The surface that the binder covers is largely helical, mixing acidic side chains with small nonpolar ones, and it extends across a loop to a neighbouring strand. It belongs to a stress-response A/B barrel domain-containing protein from Bacteroidales, and the binder is a nanobody of 123 residues. The structures, and every verdict on whether an edit strengthens, weakens or maintains binding, are computed rather than measured.

The target sequence is: MYRHIVLFKFRDDIDSLNREKAFLSFKEEIEALPAIIPTIKEIEVGKNKNESEVWDICLNSLFESLEDIKAYGLHPAHQEIAAKLKPLLTSRSCVDYKSWID

The starting nanobody is: QVQLQESGGGLVQPGGSLRLSCAASGFSIRDYTMNWVRQAPGEGREWVSSILRITGKTYYADSVKGRFTIARDNVKNTLYLLMDSLKSDDTAVYYCARMNKNSPSSEDLFDSWGQGTQVTVSS

Predicted starting complex, target first:
Amino acid sequence: MYRHIVLFKFRDDIDSLNREKAFLSFKEEIEALPAIIPTIKEIEVGKNKNESEVWDICLNSLFESLEDIKAYGLHPAHQEIAAKLKPLLTSRSCVDYKSWID
Amino acid sequence: QVQLQESGGGLVQPGGSLRLSCAASGFSIRDYTMNWVRQAPGEGREWVSSILRITGKTYYADSVKGRFTIARDNVKNTLYLLMDSLKSDDTAVYYCARMNKNSPSSEDLFDSWGQGTQVTVSS
């Protein structure tokens, strides 16, 4: 199995209220996707609580293959969600790695 | 105790309409993403529709888009599925399901299910 991990950083000019609103909307919509995209085996969106790091949001997901991760990225439901968040971000970073246990 | 009870199923001719209801108790449906899932004879479960708790955004499977409408009444604590232009392929047991908010696993995607209501579309 493969983990798809994405880190997001808000632009500095986004205030705390709009950050919270964007986070809750993003979390809700992303975590509903396994109903629509059944290849998603695990998915969770969380806030960074490590104050020494710059990242605001983490998406942590699990798939059976790299092909399934690619199809997820291209899925219209995912693209719509991503397009709403993207204007609020200054940075994004992503790793895909083979899960140890699978 | 969390309970979901579907009703409104029945026998209908092709092109007909039905309204399914799902009465919830033990929780407020306004606090959860709610779903309809169906299972045709001899087949696996098929997700049909969702309504999200925060945004109220609705999603539909391609097979039902434009024909089915999900709705909720937070006062009556009831989820609905309005089904129009029914086809034989819509024959299934229809379940309402509450989305789990305590597990990231798709195996635990729904943490509560109703008993189901049968919809039969016969030619």

Numbering runs sequentially along each chain and follows no antibody scheme. At the outset, the binder's CDR2 gathers around target Glu28 and Glu29 and also reaches Ile36 and Glu80. Framework Trp47 rests on target Ala35 and Ile36, while CDR3 stretches from target Ala32 to the backbone of Lys41 and Ile43. This design serves as the current lead until a candidate outperforms it.

The first candidate has leucine in place of Ile54, a CDR2 residue that lies against target Glu28 and hydrogen-bonds to it through the binder's backbone. The edit is predicted to be harmless, with no clear gain, and is not kept. Leu54 preserves both interactions and also reaches target Leu24, a contact that apparently adds little here.

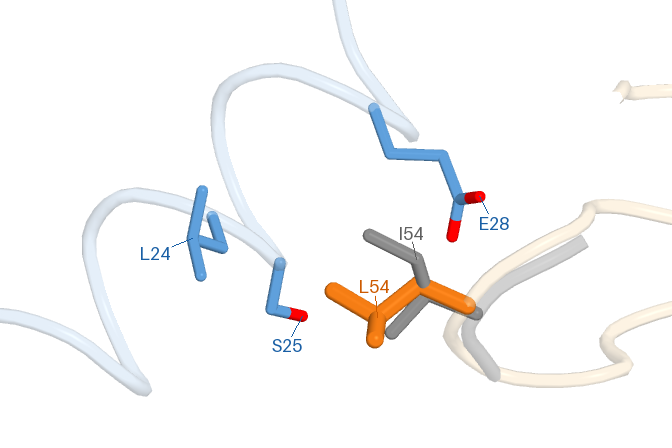
Leucine in place of Ile54 is shown near target Leu24, Ser25 and Glu28, with the old side chain gray, the new one orange and target residues blue. Dashes in these pictures mark polar contacts in a single prediction; the discussion ignores those that don't recur across predictions.

Next comes arginine in place of Leu52, which sits against target Glu28 and Glu29. Computed binding goes down sharply. No reliable pose emerges, so the reason is uncertain, but leucine may fit against the carbon portions of these glutamates in a way that the longer arginine cannot, despite its complementary charge.

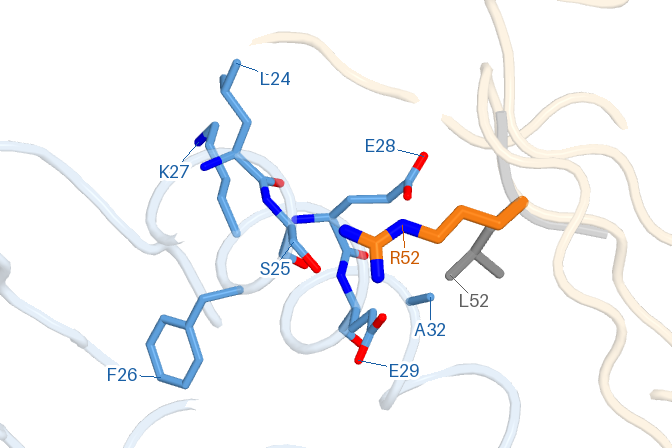
Arginine in place of Leu52 is laid onto the earlier pose, beside target Leu24, Glu28, Glu29 and Ala32.

Another candidate puts phenylalanine in place of both Leu52 and Leu109, the former touching target Glu28 and Glu29, the latter target Pro34 and Ala35. It is expected to be a much weaker binder. The complex cannot be modelled with confidence; an aromatic ring may be too bulky at either site or at both.

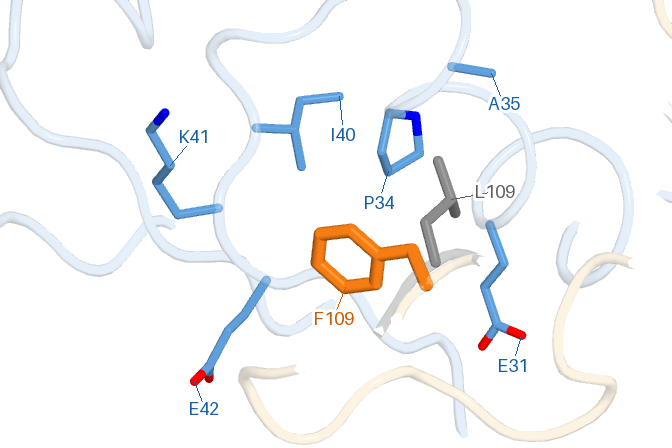
Phenylalanine in place of Leu109 is superimposed on the earlier pose, near target Pro34, Ala35, Ile40 and Lys41.

Leucine in place of Ile54, beside target Glu28, returns together with arginine in place of Met99, a CDR3 residue resting on target Ala32. The modelled interaction gets stronger, and both edits enter the current lead. Leu54 again reaches target Leu24, while Arg99 hydrogen-bonds to the backbone of target Glu31. Because the leucine alone makes little difference, the gain probably comes from arginine, whose positive charge should suit this acidic helix.

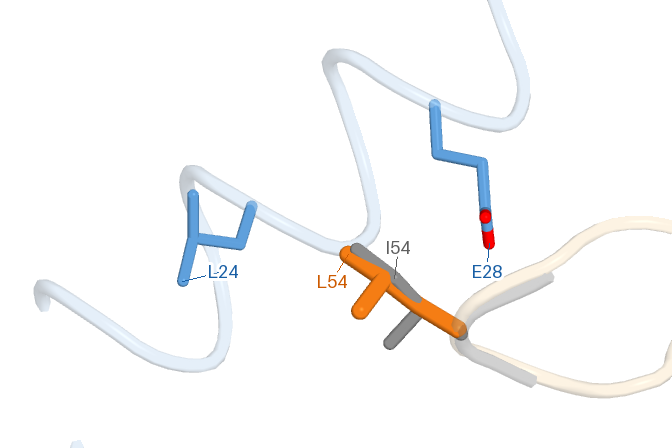
Leucine in place of Ile54 appears with target Leu24 and Glu28.

On that background, glycine in place of Arg53 alters a residue whose backbone hydrogen-bonds to target Glu28. This edit is predicted to be helpful and is carried forward. The backbone bond survives, and binder Thr55 now lies against target Glu29. Removing the side chain may let CDR2 settle more closely onto the helix, since glycine allows backbone shapes that other residues resist.

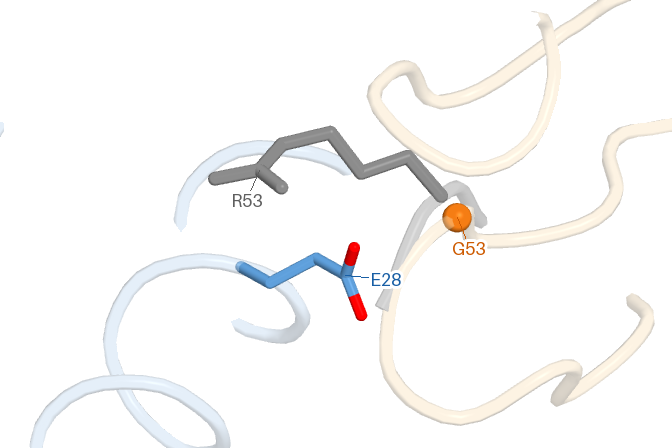
Glycine in place of Arg53 is shown beside target Glu28.

The following candidate combines arginine in place of Lys57, which forms a salt bridge with target Glu80, and glutamate in place of Ser106, which touches target Lys41 and hydrogen-bonds to its backbone. It underperforms badly in silico. Arg57 keeps the bridge but lies near the like charge of target Lys84, and Glu106 retains the backbone-to-backbone bond but loses the one made by serine's hydroxyl. Either defect could be responsible.

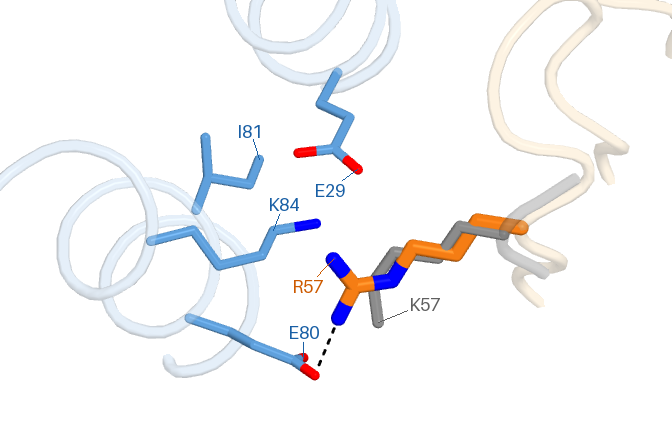
Arginine in place of Lys57 is drawn among target Glu29, Glu80, Ile81 and Lys84.

Histidine in place of Leu54, which contacts target Leu24 and Glu28, is paired with methionine in place of Leu109, which covers target Pro34 and Ala35. The modelled interaction gets weaker. Met109 keeps leucine's partners and His54 keeps the backbone bond, but the Leu24 contact disappears, as does that of binder Thr55 with target Glu29. A new salt bridge from binder Lys57 to Glu29 seemingly fails to compensate.

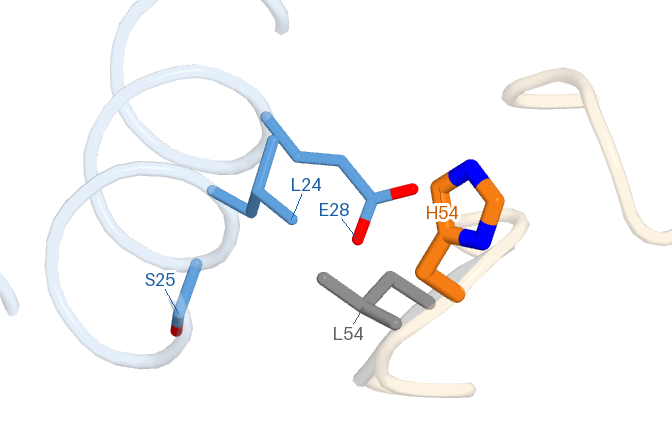
Histidine in place of Leu54 appears beside target Leu24, Ser25 and Glu28.

Within CDR3, aspartate in place of Ser106 and phenylalanine in place of Leu109 change the residues that meet target Lys41 and target Pro34 and Ala35, respectively. Computed binding falls steeply, and there is no dependable pose to inspect. Loss of the hydroxyl and crowding by the ring are both plausible causes.

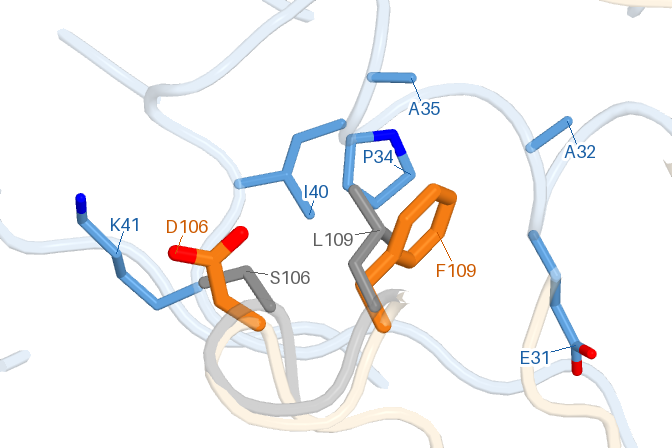
Aspartate in place of Ser106 and phenylalanine in place of Leu109 are shown near target Pro34, Ala35, Ile40 and Lys41.

The next candidate has isoleucine in place of both Thr33, a CDR1 residue that only grazes target Glu28 and Ala32, and Thr58, which has no lasting target contact. It outperforms the current lead in silico and replaces it. Ile33 now sits firmly against Glu28 and Ala32, whereas Ile58 still finds no steady partner. Better nonpolar packing at position 33 is the natural inference, although neither edit is tested alone.

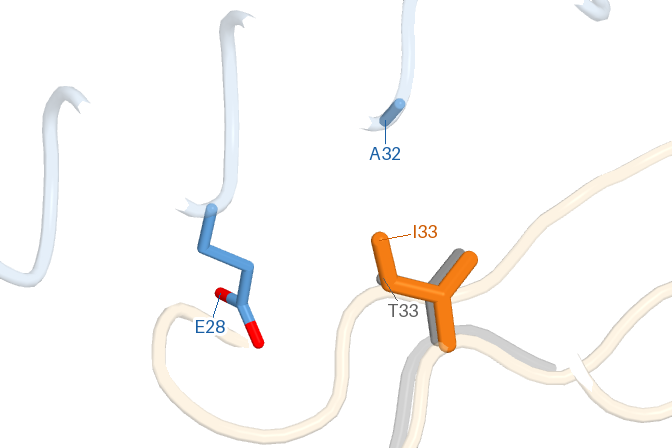
Isoleucine in place of Thr33 is drawn with target Glu28 and Ala32.

Arginine in place of Lys101 changes a CDR3 residue that does not consistently touch the target. Computed binding stays about level, and lysine is retained. Arginine makes no persistent contact either, which probably explains why this exchange of positive side chains matters so little.

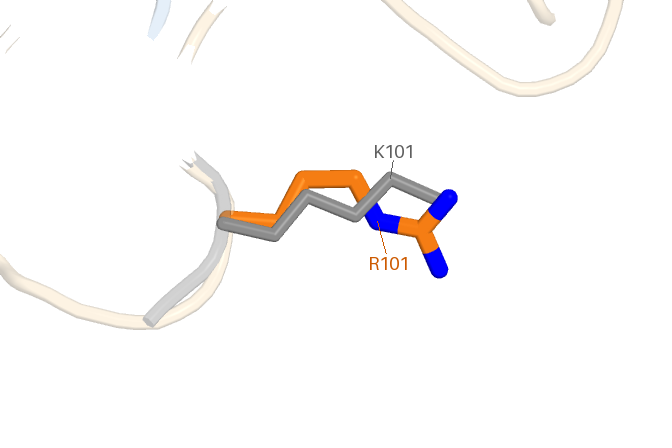
Arginine in place of Lys101 is shown with no target residue close enough to be drawn.

Lysine in place of Arg99 replaces the side chain that hydrogen-bonds to the backbone of target Glu31. The modelled interaction is essentially unchanged, and the current lead keeps arginine. Lys99 only brushes Glu31, suggesting that positive charge near the acidic helix matters more than that particular hydrogen bond.

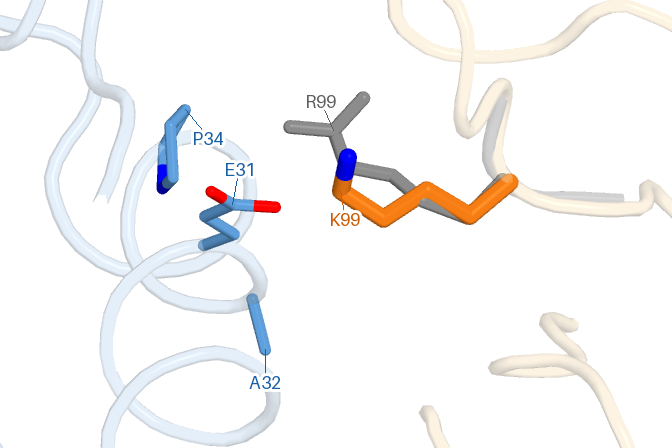
Lysine in place of Arg99 appears near target Glu31, Ala32 and Pro34.

Histidine in place of Gly53 puts a side chain back where the binder's backbone bonds to target Glu28. The result is expected to be a weaker binder. The bond persists, so the contacts do not explain the loss. With glycine favored over both arginine and histidine, the loop may need compactness or conformational freedom here.

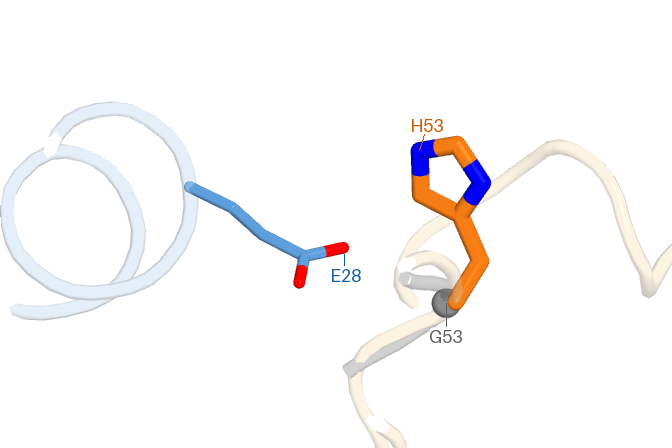
Histidine in place of Gly53 is drawn next to target Glu28.

Further along CDR2, arginine in place of Tyr59 removes a ring that rests on target Ile36. The edit is predicted to be very harmful. Arg59 touches target Ile36 and Ala77 and even forms a salt bridge with Glu80, while binder Thr55 loses its contact with target Glu29. These contacts hardly account for so large a drop; perhaps the broad aromatic face gives support that a flexible chain cannot.

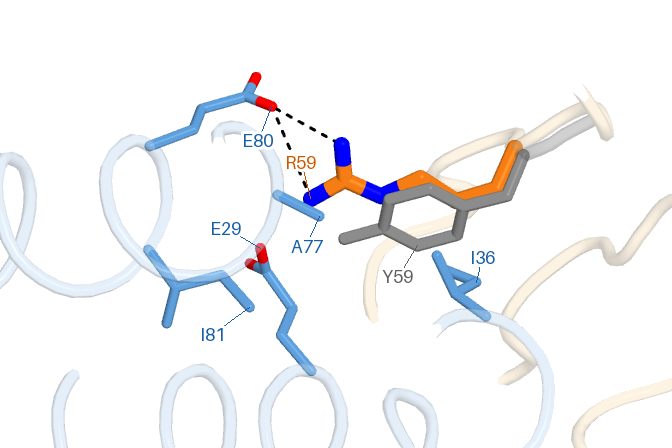
Arginine in place of Tyr59 is shown among target Glu29, Ile36, Ala77, Glu80 and Ile81.

Leucine in place of Tyr59, over target Ile36, is then joined by arginine in place of Thr55, which touches target Ser25 and Glu29 and hydrogen-bonds to Glu28 through backbone and side chain. The modelled interaction gets far weaker. Leu59 still meets Ile36 and binder Lys57 gains a salt bridge with Glu29, but Arg55 holds none of threonine's contacts. That loss is a likely cause, though the missing aromatic ring may contribute.

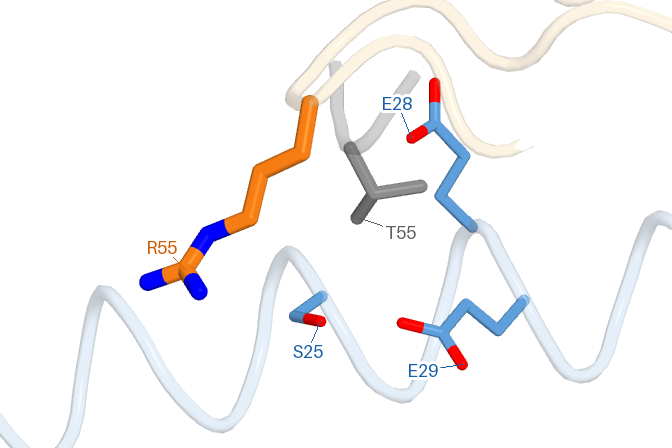
Arginine in place of Thr55 appears with target Ser25, Glu28 and Glu29.

Leucine in place of Arg99 makes the partner of target Glu31's backbone nonpolar. Computed binding goes down by a wide margin. Leu99 scarcely reaches target Glu31 and Ala32, and the side chain of binder Ser106 loses its bond to the backbone of target Lys41. Since lysine is tolerated and methionine appears less suitable than arginine, a long, positively charged side chain seems preferred.

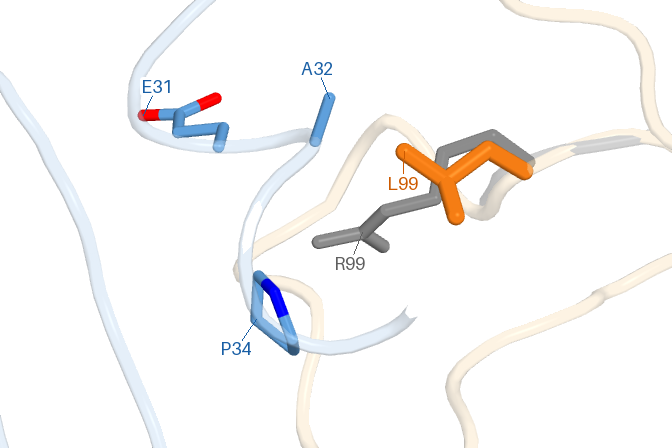
Leucine in place of Arg99 is drawn beside target Glu31, Ala32 and Pro34.

Another pairing sets leucine in place of Ile33 and aspartate in place of Leu52. Both original residues lie against target Glu28 and Ala32, and Leu52 also meets Glu29. This candidate underperforms severely in silico and yields no trustworthy pose. Repulsion between aspartate and the glutamates is plausible, but the altered branching at position 33 cannot be excluded.

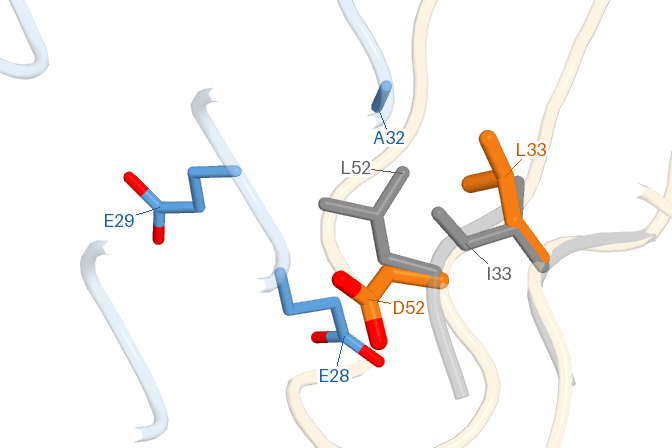
Aspartate in place of Leu52 and leucine in place of Ile33 are laid onto the earlier pose, near target Glu28, Glu29 and Ala32.

Aspartate in place of Ile33, which contacts target Glu28 and Ala32, comes with threonine in place of Ile58, which has no regular partner. Together they are predicted to be harmful. Asp33 gives up the packing and brings negative charge close to Glu28. This probably outweighs new contacts from binder Arg99 to target Glu31 and from binder Ser106 to the backbone of target Ile40, though the reversion at position 58 may also matter.

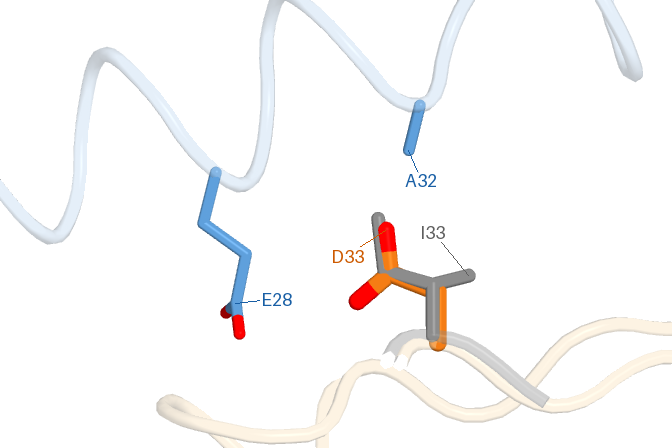
Aspartate in place of Ile33 is shown with target Glu28 and Ala32.

Glutamate in place of Arg99, which bonds to the backbone of target Glu31, is combined with aspartate in place of Leu109, which lies on target Pro34 and Ala35. The candidate is expected to be a far weaker binder. No convincing pose is found, but one edit would put like charge near Glu31 and the other a carboxylate against a nonpolar patch, and either could be costly.

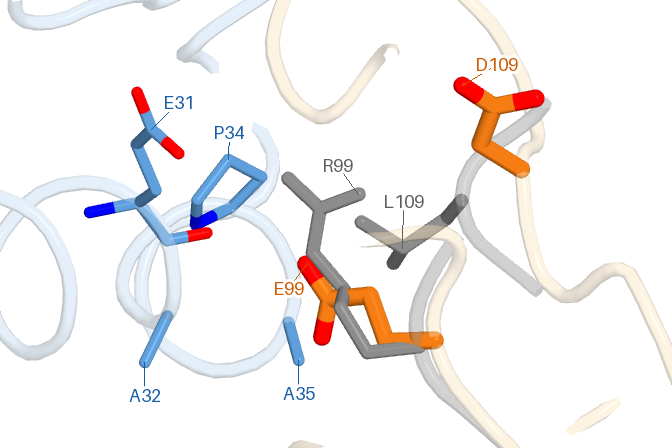
Glutamate in place of Arg99 and aspartate in place of Leu109 are superimposed on the earlier pose, beside target Glu31, Ala32, Pro34 and Ala35.

The best design overall therefore carries isoleucine in place of Thr33 and Thr58, glycine in place of Arg53, leucine in place of Ile54 and arginine in place of Met99. It is expected to be a much stronger binder than the starting nanobody, and its interface is predicted with confidence.

Its sequence is: QVQLQESGGGLVQPGGSLRLSCAASGFSIRDYIMNWVRQAPGEGREWVSSILGLTGKIYYADSVKGRFTIARDNVKNTLYLLMDSLKSDDTAVYYCARRNKNSPSSEDLFDSWGQGTQVTVSS

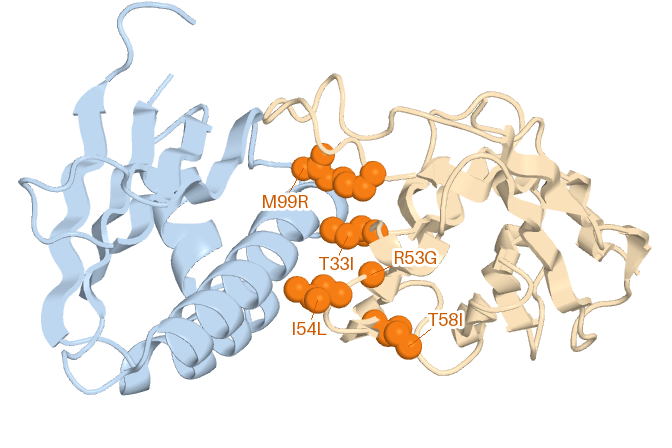
The whole final complex is shown with the target pale blue, the binder pale orange and the side chains that differ from the start as orange spheres.

The predictions favor a binder that meets the helix around target Glu28 with close packing and hydrogen bonds. Binder Ile33 and Leu52 supply aliphatic surfaces against Glu28 and Ala32, while the backbone of binder positions 53 to 55 and the hydroxyl of Thr55 hold the glutamate. Position 53 does best as glycine, and position 54 accepts leucine or isoleucine. Positive charge appears useful at binder position 99, as arginine or lysine, and binder Lys57 supplies a salt bridge to target Glu80.

Beyond that acidic stretch, the favored design covers target Pro34, Ala35 and Ile36 with the aromatic Trp47 and Tyr59 and the aliphatic Leu109. Its Pro104 and small, polar Ser106 hydrogen-bond to the target strand at Ile43 and Lys41. The predictions argue against arginine at binder positions 52 and 59, despite the nearby acids, and against histidine at 53 or leucine at 99. On the less certain evidence of paired edits, they also discourage arginine at 55, phenylalanine at 52 or 109, and acidic side chains at 33, 52, 99, 106 or 109.